# Reading a minibinder's interface with a PaaI family thioesterase

The starting design is an 80-residue helical minibinder that lies against a PaaI family thioesterase from Bacillaceae. Every structure and binding call here is predicted, and none is measured.

Target sequence: MDHEAVIEQVLSSLKKAELAPEKAFLFHFFNFKFSYDDENKQCMIECPVTEIMFNPLGTVHGGILTYLADTAIAHLNHRFKGELYVSLELKTSYLKAVTSGKLMAKARYTQEGNNVIFGECVIENENGELISTTSGTFYRTKKR

Starting binder: MKEFSEDTEKLLEIVRDLLRRIFAAFPDDPQAIFAGIMEVVDSYLVAKRLLDENGSPHEEVASYMISRTDEFIAARKAAQ

Predicted structure:
């Protein structure tokens, strides 16, 4: 990987996170691009694949894929419920290794309760191939 | 708008130097590099809080950041 480019990305991400504290350092560092489909109640995150994400086998680490999916569902909740939810459970199935290109996460609800939300996120590559599926259970915080 | 205090800019230069140390220590290990980045980032956030809230001298918080990175590198190499 290009060491100086990564160093500059870290510095840039720290500065962005300080100016916008509601966004995590990692959102900036991984270059997450958020978008929403309000008609269908979906949250999408586009994320470029970078070598910093790799496991020892040289493919995107499964933990990164689950983090991306969890983030997409959390932002789905924030957008369409206007409240903060905490993750209670996530289950990810890893279907295809990824070494380059882009990841496209798409999050949607499977069941919307008052205090408990069931969501899912599929992650595809830029060719539309399925990389992983995540299902999750989320619980509403006390915040009004 | 893009203004950061002189103290913050000095801490960011230390981050740059420490990240170069992480890369020098683990040039072909993306997981060690990522963990090292998170170690350096956390040390910066702590150092900045100590500077901003407690008025800690820059030399003291810089030494803290450097010490954390050195300890991380040593511990990770010992686990290999």
């Amino acid at each position: 990987m290009d060491h100086e480019a990564v160093i500059e990305q870290v510095l840039s991400s720290l500065k962005k996170a300080e100016l916008a504290p509601e966004k995590a350092f990692l959102f900036h560092f991984f270059n997450f691009k958020f978008s929403y489909d309000d008609e269908n109640k979906q949250c999408m995150i586009e994320c470029p694949v970078t070598e910093i994400m790799f496991n020892p086998l040289g493919t995107v680490h499964g933990g990164i894929l689950t983090y991306l999916a969890d983030t997409a569902i959390a932002h789905l909740n924030h957008r369409f419920k206007g409240e903060l939810y905490v993750s209670l459970e996530l289950k990810t199935s890893y279907l295809k290794a990824v070494t380059s290109g882009k990841l496209m996460a798409k999050a949607r609800y499977t069941q919307e309760g008052n205090n408990v939300i069931f969501g899912e996120c599929v992650i595809e590559n830029e060719n539309g191939e399925l990389i992983s599926t995540t299902s999750g259970t989320f619980y509403r915080t006390k915040k009004r | 708008m893009k203004e950061f205090s002189e103290d913050t800019e000095k801490l960011l230069e230390i981050v740059r130097d420490l990240l170069r140390r992480i890369f020098a220590a683990f040039p072909d290990d993306p997981q060690a590099i990522f963990a090292g980045i998170m170690e350096v980032v956390d040390s910066y956030l702590v150092a900045k809080r100590l500077l901003d809230e407690n008025g800690s001298p820059h030399e003291e918080v810089a030494s803290y950041m450097i010490s954390r990175t050195d300890e991380f590198i040593a511990a990770r190499k010992a686990a290999q």

Binder helix 1 runs along the target's N-terminal helix, laying Leu12, Val15, Leu19 and Phe23 against it, while Arg16 and Arg20 form salt bridges with target Glu8 and Glu4. Binder helix 2 reaches from a target loop around Pro56, across a hydrophobic patch, to target Glu18.

Each step mutates the best design so far, called the incumbent, and is compared with it. Mutations always refer to the binder.

## Along the target's N-terminal helix

Q: In step 1, loop residue Phe4 touches target Lys15, Glu18 and Leu19, and Phe23 of helix 1 covers target Met1, His3, Val6 and Ile7. Does Phe4Glu/Phe23Asn hurt binding?

A: No, predicted binding is essentially unchanged, and the incumbent stays. Glu4 makes no lasting contact, and Asn23 keeps only target His3. The backbone of binder Pro27 gains a hydrogen bond to that histidine, and binder Ile37 picks up target Phe25. These may compensate, or both rings may be dispensable.

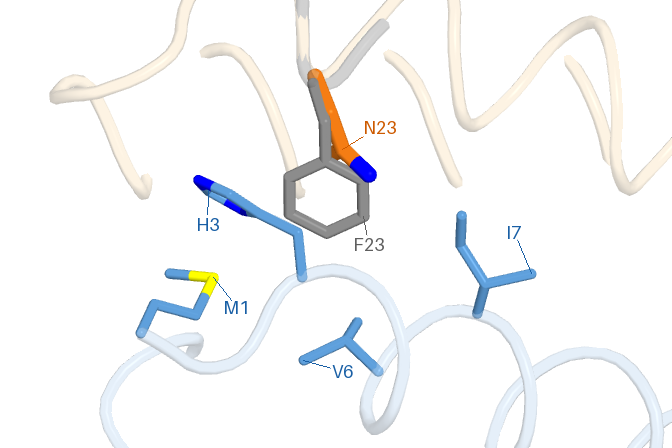
Phe23Asn beside target Met1, His3, Val6 and Ile7, with the old side chain gray, the new one orange and target residues blue. Here and below, any dashes link polar atoms that lie close in one sampled model; the text counts only contacts that most of the models share.

Q: Step 2 is Arg16Val/Phe23Leu, both in helix 1. Arg16 lies on target Ile7 and Leu11 and pairs with Glu8, while Phe23 covers the start of that target helix. What is the expected outcome?

A: Likely comparable to the incumbent, which is kept. Val16 holds target Ile7 and Leu11 without the salt bridge, and Leu23 holds His3 and Ile7. Although a few contacts elsewhere lapse, smaller hydrophobic groups seem sufficient here.

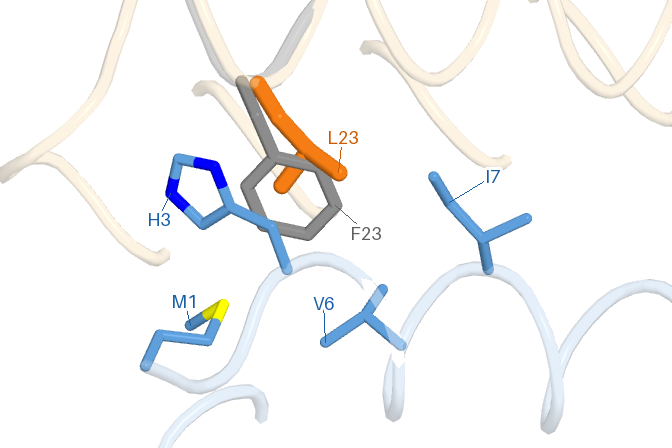
Phe23Leu near target Met1, His3, Val6 and Ile7.

## Helix 2 and its surroundings

Q: In step 3, loop residue Pro27 grazes target His3, and Phe34 of helix 2 nestles among target Leu26, Phe29, Phe30 and Ile52. What does Pro27His/Phe34His do to affinity?

A: It sharply reduces predicted affinity and is discarded. His27 still grazes target His3. His34 touches Ile52 and hydrogen-bonds to its backbone but leaves the rest of the patch, and binder Gln31 loses its hydrogen bond to target His61. A polar ring plausibly suits this oily site poorly, though losing the proline may also matter.

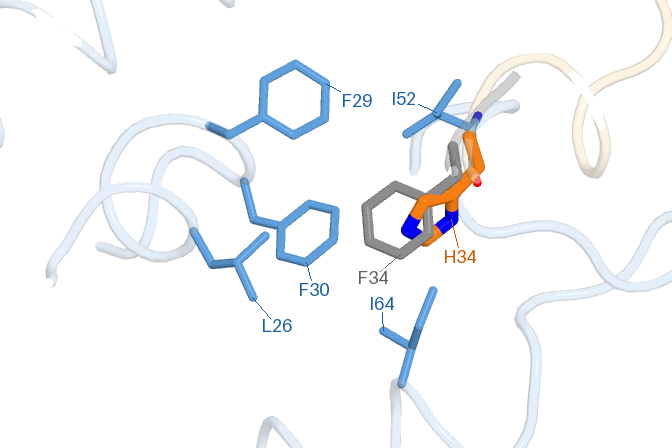
Phe34His among target Leu26, Phe29, Phe30, Ile52 and Ile64.

Q: Step 4 brings Gln31Glu/Asp42Ser to helix 2. Gln31 touches target Asn55 and Pro56 and hydrogen-bonds to His61, while Asp42 has no stable contact. Is binding strengthened, weakened or preserved?

A: Strengthened, by the computed estimate, so this becomes the incumbent. Glu31 keeps those contacts and also rests against target His61, while Ser42 stays clear. Binder Asp52 now sits near the like-charged target Glu18. Carboxylates can pair well with histidine, but such small contact changes do not establish which mutation helps.

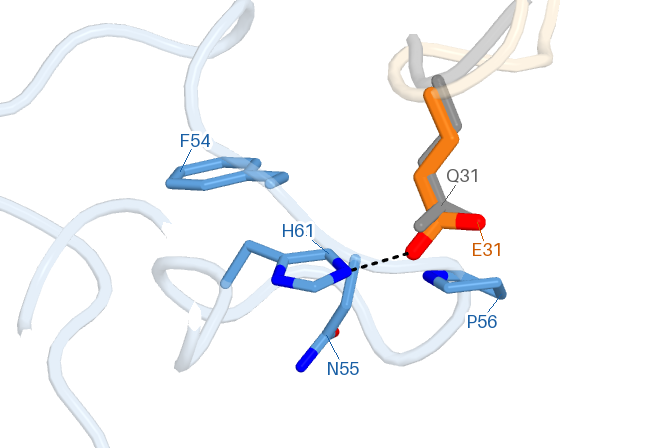
Gln31Glu beside target Phe54, Asn55, Pro56 and His61.

Q: In step 5, Ile37 meets target Val10 and Ile52, and Tyr44, further along helix 2, rests on target Leu14. Does Ile37Leu/Tyr44Phe push affinity up or down?

A: Far down, in the prediction, and the incumbent stands. The variant cannot be placed reliably on the target, so its contacts are unknown. Moving a branch point and removing a hydroxyl look conservative, but either could disturb a close fit.

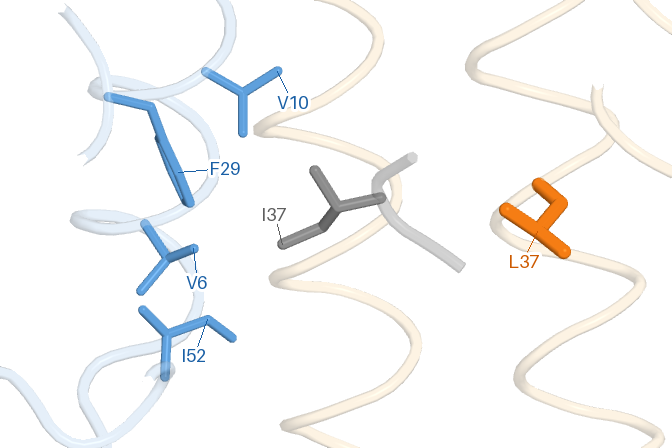
Ile37Leu laid onto the earlier design's pose, with target Val6, Val10, Phe29 and Ile52.

Q: Step 6 is Phe23Tyr/Ile33Val. Phe23 covers target Met1, His3, Val6 and Ile7, and Ile33 of helix 2 touches target Met1 and Ile52. Does the pair hurt binding?

A: Yes, predicted binding suffers badly, and the pair is dropped. No dependable bound arrangement emerges. The added hydroxyl may be hard to accommodate, or the shorter valine may leave a gap.

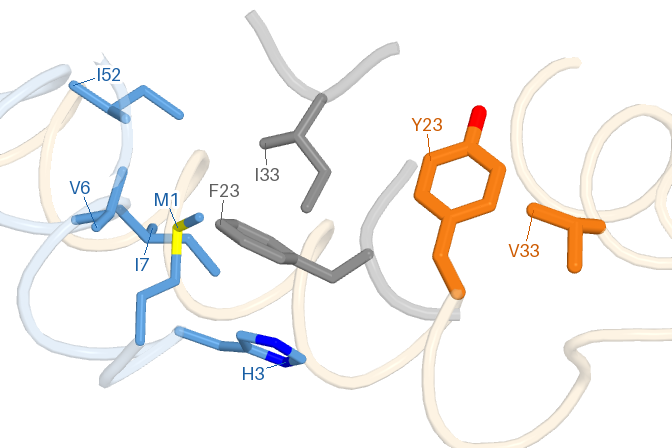
Phe23Tyr/Ile33Val laid onto the earlier design's pose, with target Met1, His3, Val6, Ile7 and Ile52.

Q: Step 7 changes Val46 in helix 2 and Glu71 in helix 3, neither in regular contact with the target. What outcome is expected for Val46Thr/Glu71Ala?

A: Likely on a par with the incumbent, which remains. The new side chains also stay off the target, which probably explains the indifference.

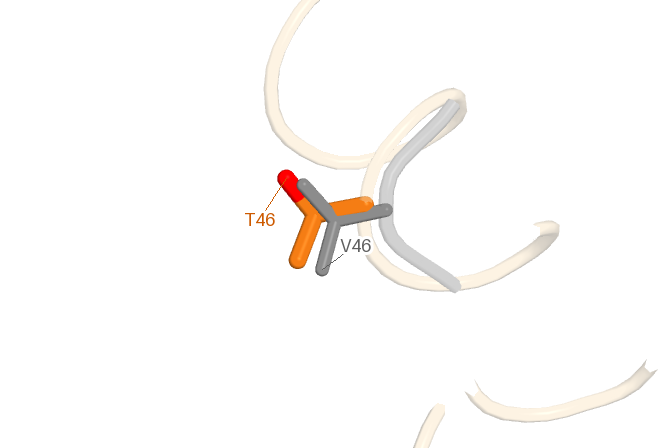
Val46Thr, with no target residue close enough to be drawn.

Q: In step 8, Phe23 again starts on target Met1, His3, Val6 and Ile7, while Val41 of helix 2 sits against target Leu14 and Phe25. What does Phe23Tyr/Val41Met do to affinity?

A: It greatly lowers modelled affinity and is set aside. The binder's placement is again uncertain. Tyr23 is shared with step 6, suggesting that this site accepts smaller residues but not an enlarged ring. It is never tested alone, however, and the long Met41 could also crowd the interface.

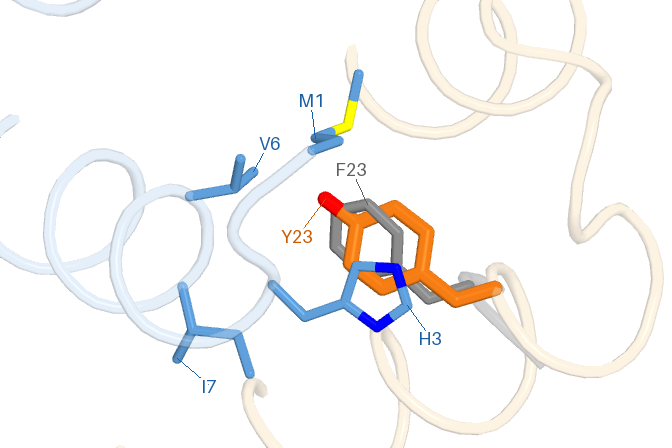
Phe23Tyr near target Met1, His3, Val6 and Ile7.

## The rim of the interface

Q: Step 9 is Lys2Arg/Glu31Gly. Lys2, in the binder's opening loop, has no settled partner, while Glu31 touches target Asn55, Pro56 and His61, hydrogen-bonding to the histidine. Is binding strengthened, weakened or preserved?

A: Preserved, by this prediction, so the incumbent keeps Glu31. Neither new residue holds the target, and binder Asp52 is no longer close to target Glu18. The His61 bond appears optional, which cautions against crediting it for step 4.

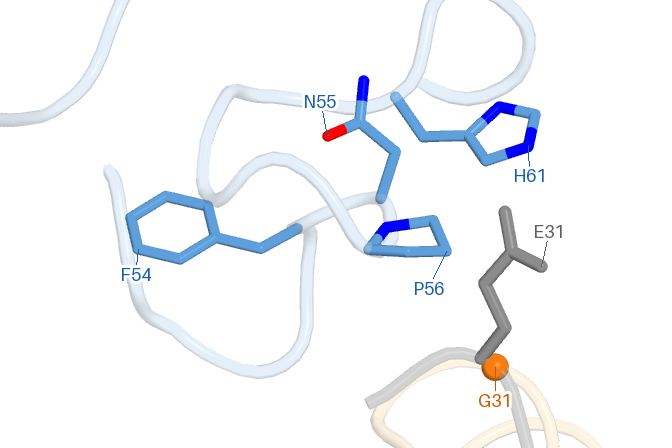
Glu31Gly beside target Phe54, Asn55, Pro56 and His61.

Q: In step 10, Lys2 is free of the target, and Arg20 of helix 1 pairs with target Glu4. Does Lys2His/Arg20Lys move affinity up or down?

A: Neither direction, the model suggests, and nothing is carried forward. His2 brushes target Leu19, Lys20 only skims Glu4 and Ile7, and binder Asp52 again leaves target Glu18. The lost salt bridge may be worth little because water competes for exposed charges.

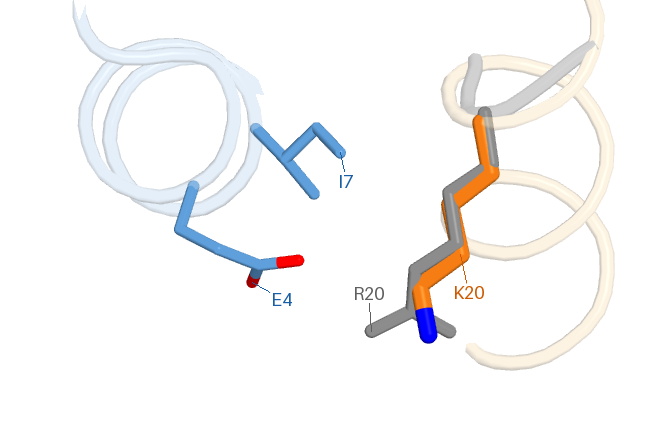
Arg20Lys next to target Glu4 and Ile7.

Q: Step 11 is Met1Ser/Met38Leu. The binder's Met1 has no lasting contact, while Met38 of helix 2 lies on target Phe25 and Leu26. Does this hurt binding?

A: No, it is predicted to help, giving a new incumbent. Ser1 stays clear, and Leu38 only brushes target Leu26. The like-charge approach of binder Asp52 to target Glu18 disappears, but it also does so in steps 9 and 10 without benefit. The contacts leave this gain unexplained.

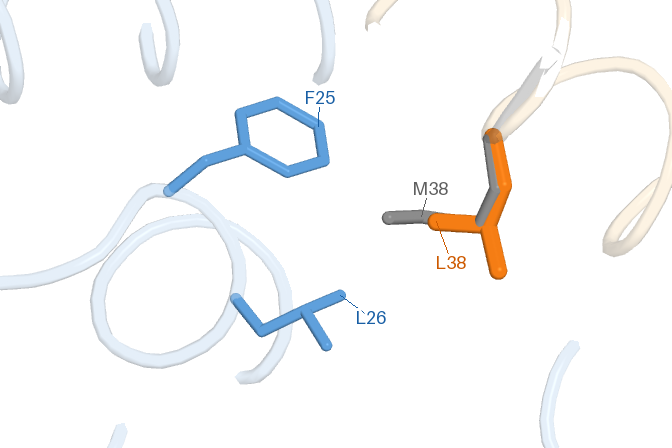
Met38Leu beside target Phe25 and Leu26.

Q: In step 12, Pro30 near the start of helix 2 touches target Met1, and Leu45 in the same helix has no stable contact. How is Pro30Val/Leu45Gln expected to compare with the incumbent?

A: Likely improved, and it takes over. Val30 reaches target Ile52 as well as Met1, while Gln45 skims Leu14 and Phe25. Binder Val15 gains target Leu14, although binder Ile33 loses target Met1 and the Asp52 charge mismatch returns. Wider hydrophobic coverage may be responsible, but neither mutation is isolated.

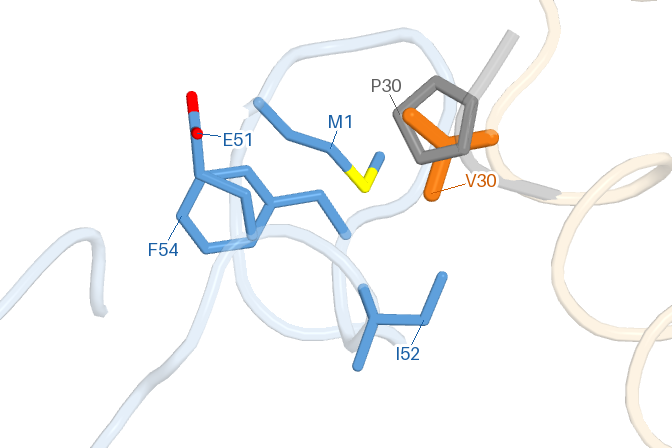
Pro30Val with target Met1, Glu51, Ile52 and Phe54.

Q: Step 13 is Phe4Ile/Arg16His. Phe4 touches target Lys15, Glu18 and Leu19, while Arg16 rests on target Ile7 and Leu11 and pairs with Glu8. What happens to affinity?

A: Predicted affinity holds about level, and the incumbent stays. Both replacements keep the same packing partners, but the salt bridge goes. As in step 2, that charge pair seems expendable.

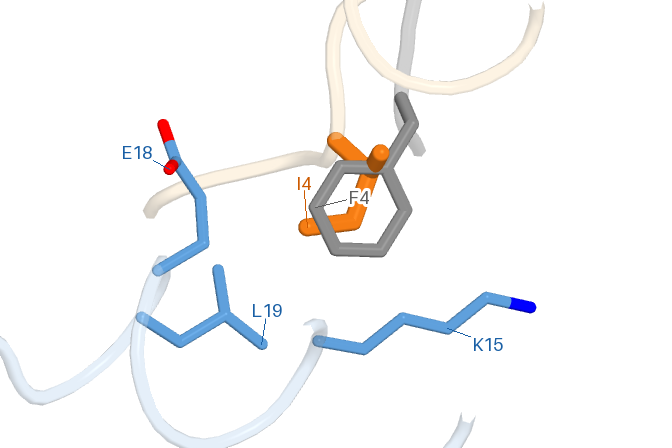
Phe4Ile against target Lys15, Glu18 and Leu19.

## The hydrophobic face of helix 2

Q: In step 14, Ile37 contacts target Val10, Phe25 and Ile52, and Val41 contacts target Leu14 and Phe25. Does Ile37Met/Val41Ile strengthen, weaken or preserve binding?

A: It weakens binding greatly, by the computed estimate, and is not kept. Met37 retains target Val10 but trades Phe25 and Ile52 for Phe29, and Ile41 trades Leu14 for Val10. Binder Phe34 loses target Leu26 and Phe29. The reshaped pair probably shifts how the helix seats.

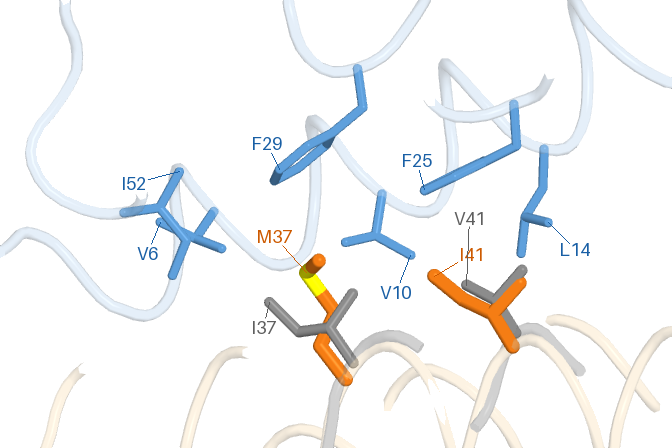
Ile37Met/Val41Ile among target Val6, Val10, Leu14, Phe25, Phe29 and Ile52.

Q: Step 15 starts from the same Ile37 and Val41, which together span target Val10, Leu14, Phe25 and Ile52. Does Ile37Tyr/Val41Leu send affinity up or down?

A: Steeply down, as modelled, leaving the incumbent in place. No trustworthy complex is obtained. Both replacements are bulkier and lack branching next to the backbone, so they may overfill a site that selects for shape.

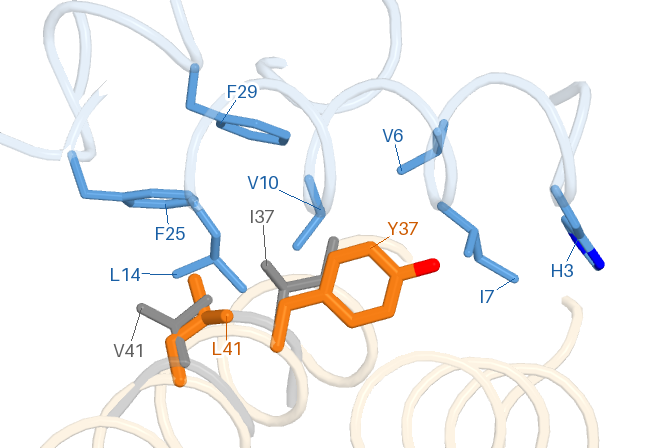
Ile37Tyr/Val41Leu with target His3, Val6, Ile7, Val10, Leu14, Phe25 and Phe29.

Q: In step 16, Arg20 pairs with target Glu4, and Phe34 touches target Leu26, Phe29, Phe30, Ile52 and Ile64. Does Arg20Val/Phe34Leu hurt binding?

A: No, predicted binding is about the same, and the incumbent is retained. Val20 grazes target Ile7, and Leu34 keeps only Ile52. His34 gives up similar contacts in step 3, so staying nonpolar may matter more here than filling the patch.

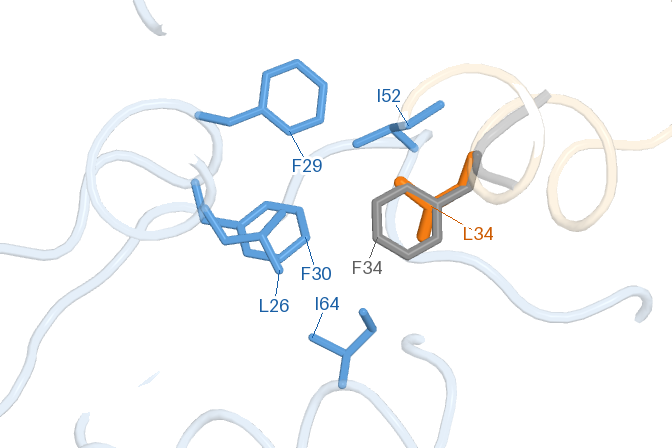
Phe34Leu among target Leu26, Phe29, Phe30, Ile52 and Ile64.

## What this target wants

The best design comes from step 12 and carries Met1Ser/Pro30Val/Gln31Glu/Met38Leu/Asp42Ser/Leu45Gln. It has a confidently modelled interface and is predicted to bind far better than the start.

Final binder: SKEFSEDTEKLLEIVRDLLRRIFAAFPDDVEAIFAGILEVVSSYQVAKRLLDENGSPHEEVASYMISRTDEFIAARKAAQ

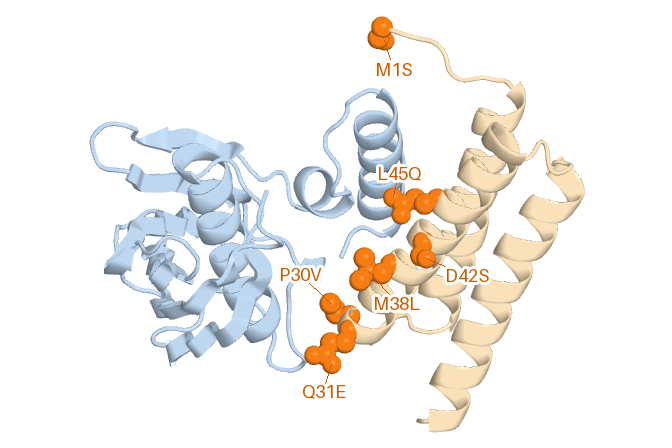
The whole final complex, with the target pale blue, the binder pale orange and side chains that differ from the start as orange spheres.

The predictions favor a closely fitted hydrophobic center. Keep the compact, branched Ile37 and Val41 against target Val10, Leu14, Phe25 and Ile52. Every variant altering either fares far worse, though always with a second mutation present. Binder position 34 appears to want a nonpolar residue, phenylalanine or leucine. Binder Leu12, Val15 and Leu19 supply aliphatic packing along the target's N-terminal helix, but are untested.

The rim looks more forgiving: binder positions 4, 16, 20 and 31 accept varied side chains, and position 23 accepts smaller ones. Val30, Glu31 and Leu38 are favored together with their partner mutations. The predictions argue against added bulk at binder positions 37 and 41, and cast suspicion on Leu37, Tyr23 and His34.